# Fitting a minibinder to a Bacteroidota sulfotransferase

How does a small protein grip a surface made largely of loops, where aromatic rings sit among acidic and basic side chains? The rings offer nonpolar contact, but charges and exposed backbone need polar partners to replace the water they lose. That is the problem posed by this site on a sulfotransferase family protein from Bacteroidota.

Target sequence: MLISHTKKFIFIHNYKVAGTSIRTGLRNYNSKSPIKSSLGTKLGMLIGKYPKIFSSQFDGHIRAKDLKAKLPAEVFESYFKFGFVRNPWDWQVSLYEFMLKDKDHYQHEFIKNLGSFEKYLAWRIEKELRFQKDFFYDGDQLLVDYVGKLETLNEDMEAIATKLNIKIEVPHLKKSRDNKKFLHYYTPETVALVADAFKKDIEAFGYTVPEI

Starting binder, 93 residues: MKISEENKEQLKKLTFQFMNENGANASTVAGLLEFLKEKGAAHLVKYVSAFPEPFERMIERARLGDSGFNPSGEYSDDDDPESFAKFFDYLYR

All structures and outcomes here come from a model, so they are plausible predictions that no experiment has checked. Each variant is built from, and compared with, the best design so far, called the template. Mutations are always in the binder.

## 1. E21V and N25D

Q: What do valine in helix 1 and aspartate in the following loop do?

A: They bring a large predicted loss, with no reliable placement for the binder. In the template, E21 only grazes target K127, while N25 hydrogen-bonds to the backbone of target L129. Aspartate lacks asparagine's side-chain donor and may be unwelcome near target E128, though valine could also be responsible.

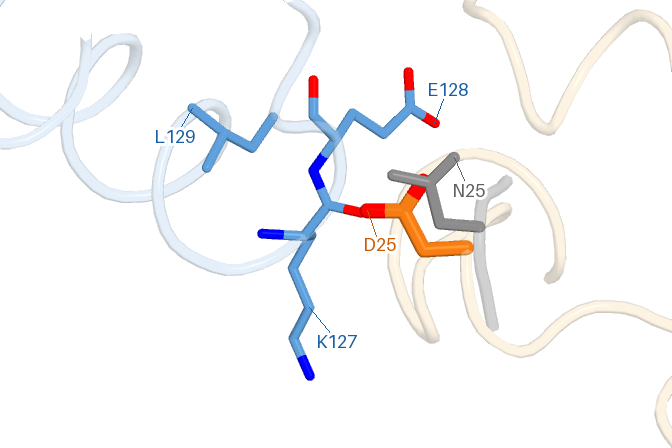
N25D overlaid on the template's pose near target K127, E128 and L129, with the old side chain gray, the new one orange and target residues blue. Dashes in these pictures mark polar contacts in a single prediction; the text counts only contacts that most of the models share.

## 2. E21M, A24G and Y75H

Q: How does the binder take a helix 1 methionine plus glycine and histidine in its loops?

A: It underperforms badly in silico, and the model cannot dock it convincingly. Template A24 rests against target E128 and hydrogen-bonds to it through the backbone, while Y75 lies along target S56 to D59. Glycine may loosen one loop and histidine may cover less surface, but their effects cannot be separated from E21M.

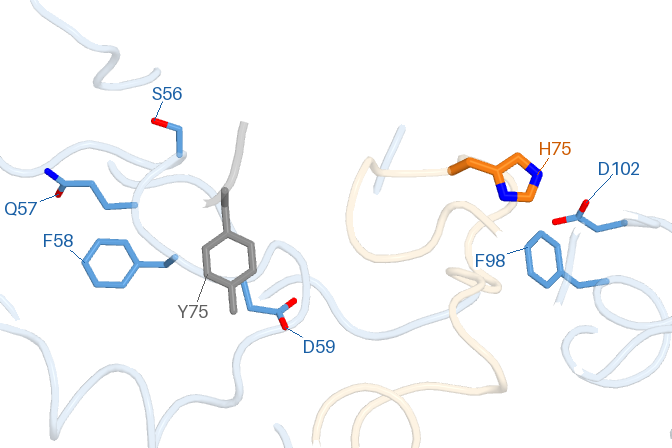
Y75H overlaid on the template's pose near target S56, Q57, F58 and D59.

## 3. D66Y and D77H

Q: What if two loop aspartates become aromatic?

A: The variant is a better predicted binder and becomes the template. D66 hydrogen-bonded to target Y15 but sat near another acid, target D59. Y66 instead leans on target D59 and H61 and bonds to the H61 backbone. H77 trades a hydrogen bond with target S56 for one with target R23. Relieving charge repulsion is a plausible explanation, though either mutation may contribute.

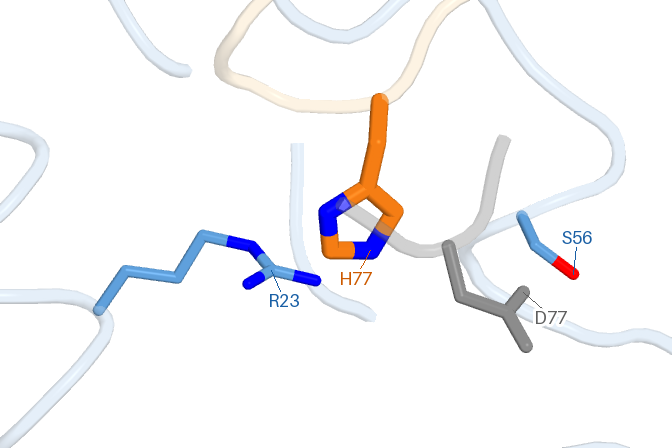
D77H with target R23 and S56, the old binder overlaid on the new pose.

## 4. N70P and E82Y

Q: Do proline and tyrosine at these loop positions matter?

A: The prediction is essentially unchanged, so the template stays. Neither original residue holds a lasting contact. P70 just brushes target D59, and Y82 finds no consistent partner. Binder Y75 and H77 shed some packing, with no evident net cost.

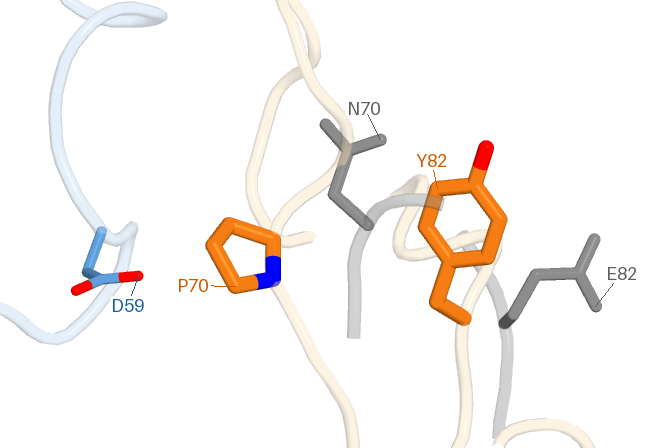
N70P and E82Y, with target D59.

## 5. A24L, A62L and S76D

Q: What comes of two leucines, in a loop and helix 4, together with a loop aspartate?

A: The variant is far less likely to bind, by the model, and its pose shifts. L24 still touches target E128 but loses alanine's backbone hydrogen bond, and D76 loses serine's backbone pairing with target G60. L62 reaches target Y106, while binder S67 leaves target H105 and Y106. The added bulk may push the binder out of register.

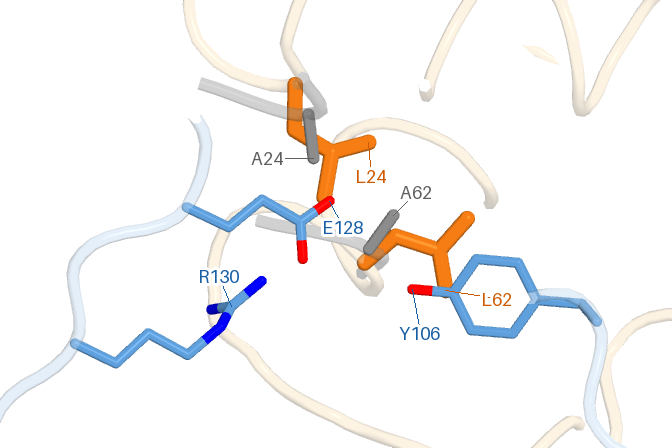
A24L and A62L, with target Y106, E128 and R130.

## 6. G23K and R61K

Q: How do lysines fare in the loop after helix 1 and in helix 4?

A: They give a predicted loss. Where glycine hardly touched, K23 forms a salt bridge with target E128 and a hydrogen bond with target Y106. K61 preserves arginine's salt bridge to target D59. However, binder N20, A24 and A62 lose their backbone hydrogen bonds to target W123, E128 and R130, respectively. The new contacts seem not to repay that cost.

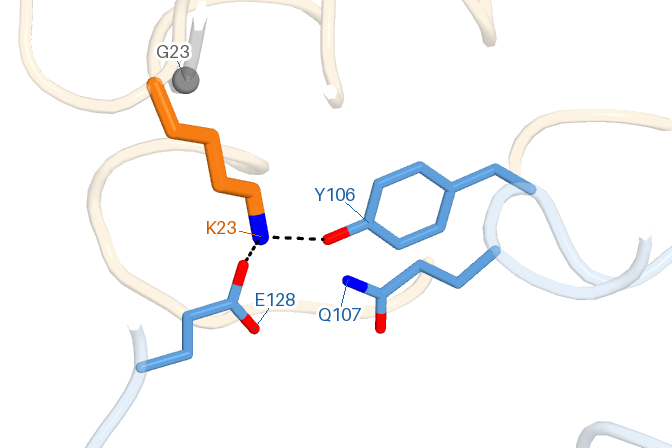
G23K with target Y106, Q107 and E128, the old binder overlaid on the new pose.

## 7. Q10E, N25K and N70P

Q: What happens with glutamate in helix 1 and lysine and proline in the loops?

A: This combination outperforms the template in silico and replaces it. Position 10 stays off the interface, and P70 again brushes target D59. N25 had only skimmed the target in this template, and K25 lies near target R130, a like charge. These contacts do not explain the gain. The pose shifts, however, letting binder N20 bond to the backbone of target Y106 and Y66 meet target R63, which may help.

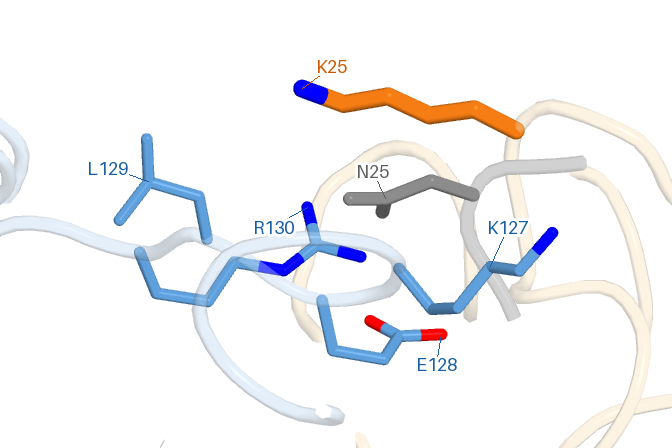
N25K, with target K127, E128, L129 and R130.

## 8. L64A, P71K and S76P

Q: What follows from trimming a helix 4 leucine and moving a loop proline from 71 to 76?

A: The result is a poorer predicted binder. A64 makes a backbone hydrogen bond to target R63, which leucine only grazed. But K71 gives up proline's contact with target F58, and P76 loses serine's hydrogen bond to the target S56 backbone. Those losses may outweigh the addition.

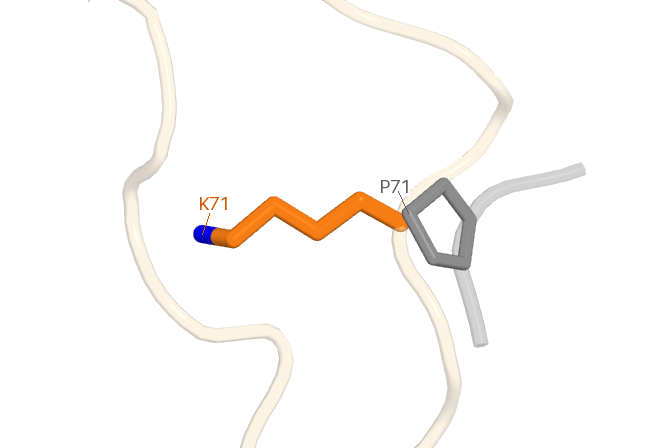
P71K, with the old binder overlaid on the new pose and no target residue near enough to show.

## 9. P71H and S76L

Q: What about histidine and leucine at those same loop positions?

A: This pair underperforms in silico. H71 loses the contact with target F58, and L76, lacking a hydroxyl, drops the bond to target S56 and only skims the surface. Similar losses in variant 8 suggest that P71, S76 or both help position this loop.

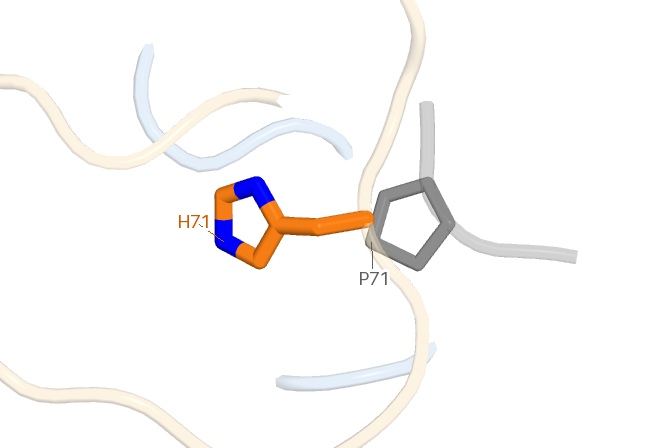
P71H, with the old binder overlaid on the new pose and no target residue within drawing range.

## 10. N20S and S49D

Q: How do serine in helix 1 and aspartate in helix 3 change things?

A: They yield a predicted gain, and both enter the template. S20 gives up asparagine's hydrogen bonds to target Y106 and Q107 but keeps its contact with target F110 and its backbone bond to target W123. Binder M19 now settles on target Y106, and K25 on target R130. A smaller residue may let helix 1 seat better, although D49, away from the interface, could contribute indirectly.

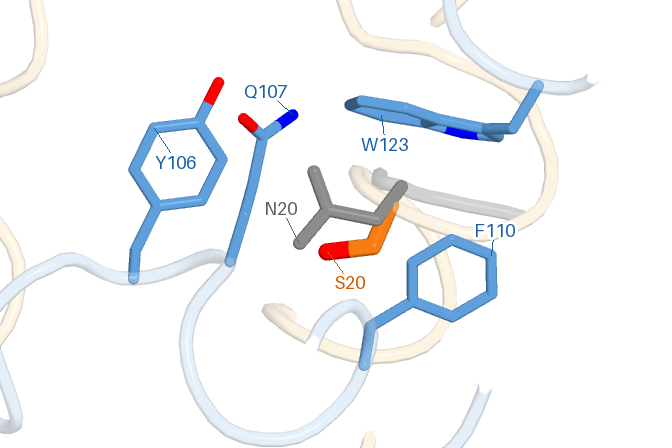
N20S, with target Y106, Q107, F110 and W123.

## 11. M19D and Y75I

Q: What is the effect of aspartate in helix 1 with isoleucine in a loop?

A: The predicted loss is large, and no trustworthy complex emerges. Template M19 lies against target Y106, whereas Y75 no longer has a regular partner. Placing a short, charged side chain against an aromatic ring is the likelier cause, though the mutations are not tested separately.

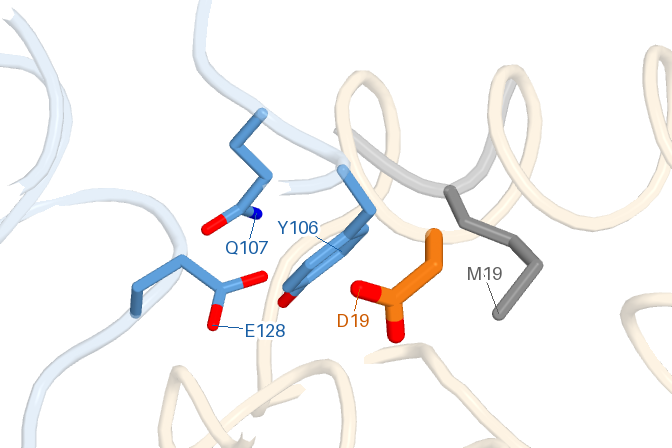
M19D, with target Y106, Q107 and E128.

## 12. A62V and G65E

Q: What if two small residues, in and just after helix 4, grow?

A: By the model, binding becomes much less likely, and the binder's position is unresolved. Template A62 and G65 make backbone hydrogen bonds to target R130 and Y15, respectively. Such close approaches probably leave little room, and glutamate also brings negative charge toward target D59.

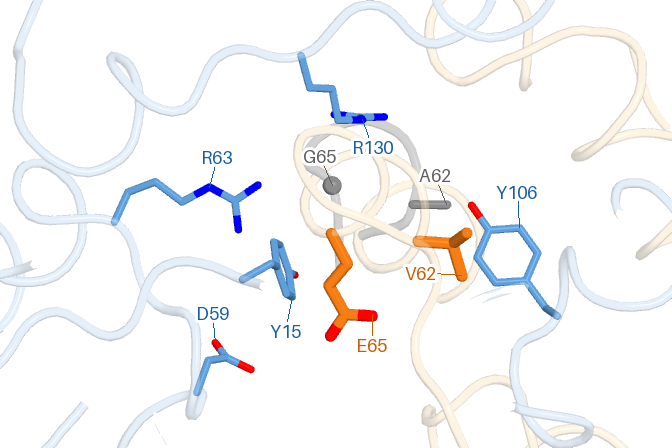
G65E and A62V overlaid on the template's pose near target Y15, D59, R63, Y106 and R130.

## 13. S20Q and E21Q

Q: How do adjacent glutamines in helix 1 perform?

A: They make a much poorer predicted binder, without a dependable pose. Both template residues touch target F110, and S20 bonds through its backbone to target W123. Glutamine may be too long at 20, consistent with variant 10. Losing the charge at 21 may matter too.

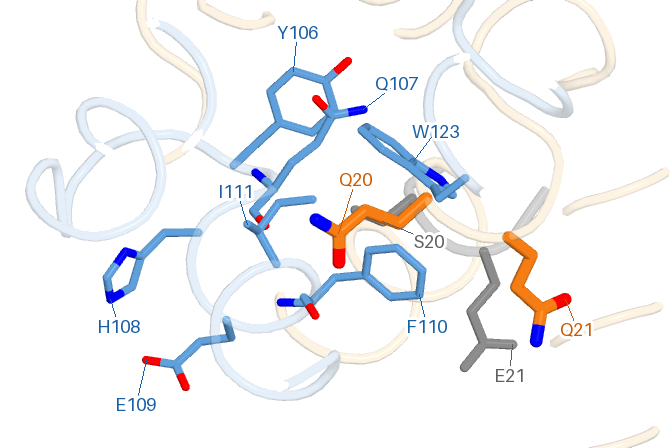
S20Q and E21Q overlaid on the template's pose near target Y106, Q107, F110 and W123.

## 14. K25H and F84L

Q: What do a loop histidine and a helix 5 leucine bring?

A: Together they underperform in silico. H25 keeps lysine's bond to the target L129 backbone and its contact with target R130, and adds target E128. L84 still meets target Y106, while binder S67 slips off target H105. With so much retained, the cause is unclear, though leucine may match the tyrosine ring less well than phenylalanine does.

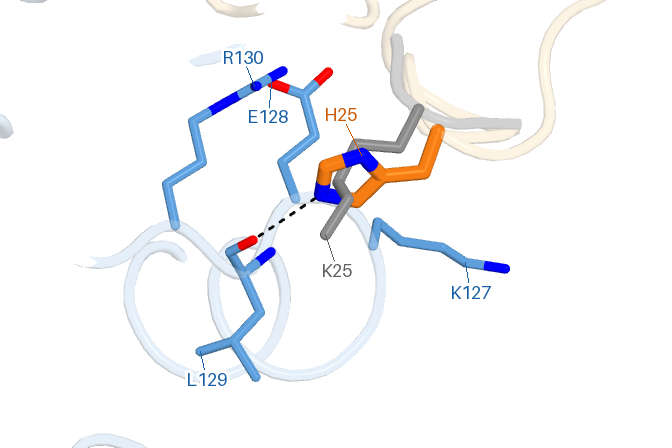
K25H, with target K127, E128, L129 and R130.

## 15. K25N and E74D

Q: What happens when two loop side chains get shorter?

A: The model predicts a loss. N25 lacks lysine's hold on target L129 and R130. D74 hydrogen-bonds to target S56 but abandons glutamate's contacts with target S33 and F54. Reach may matter at either position.

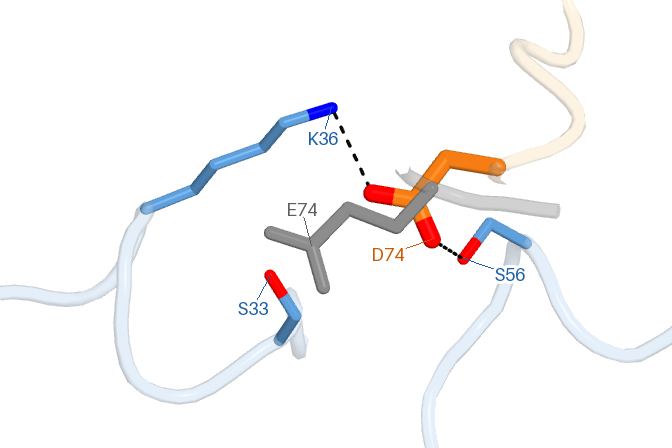
E74D with target S33, K36 and S56, the old binder overlaid on the new pose.

## What this target wants

The best design is variant 10, which carries Q10E, N20S, N25K, S49D, D66Y, N70P and D77H. It far outperforms the start in silico, with a confidently modelled interface.

Final sequence: MKISEENKEELKKLTFQFMSENGAKASTVAGLLEFLKEKGAAHLVKYVDAFPEPFERMIERARLGYSGFPPSGEYSHDDDPESFAKFFDYLYR

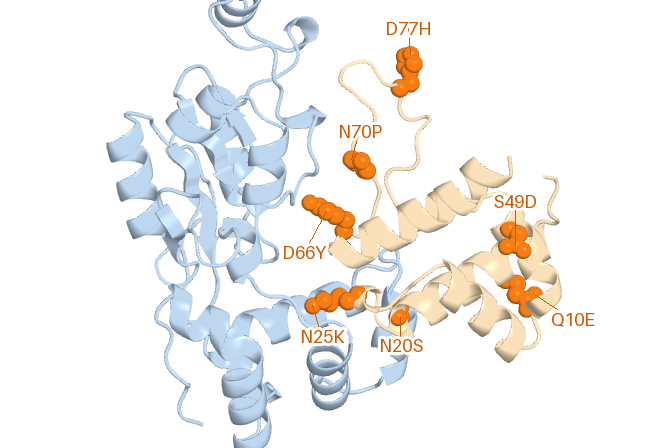
The final complex, with the target pale blue, the binder pale orange and side chains changed from the start as orange spheres.

The predictions favor nonpolar cover for target Y106, supplied by binder F16, M19 and F84, with S67 alongside. They favor a small residue at binder position 20 and the retention of E21, both against target F110. They also favor keeping binder G23, A24, A62 and G65 small, probably to preserve backbone hydrogen bonds to target E128, R130 and Y15.

Near target D59, the preferred binder has a salt bridge from R61 and a neutral aromatic at 66. Its long K25 and E74 side chains reach target L129 and F54, respectively, and it retains P71 and S76.

The model argues against acids at binder positions 19, 25, 65 and 66, and against adding side-chain contacts at the expense of backbone hydrogen bonds. Because every variant combines mutations, each of these preferences remains an inference.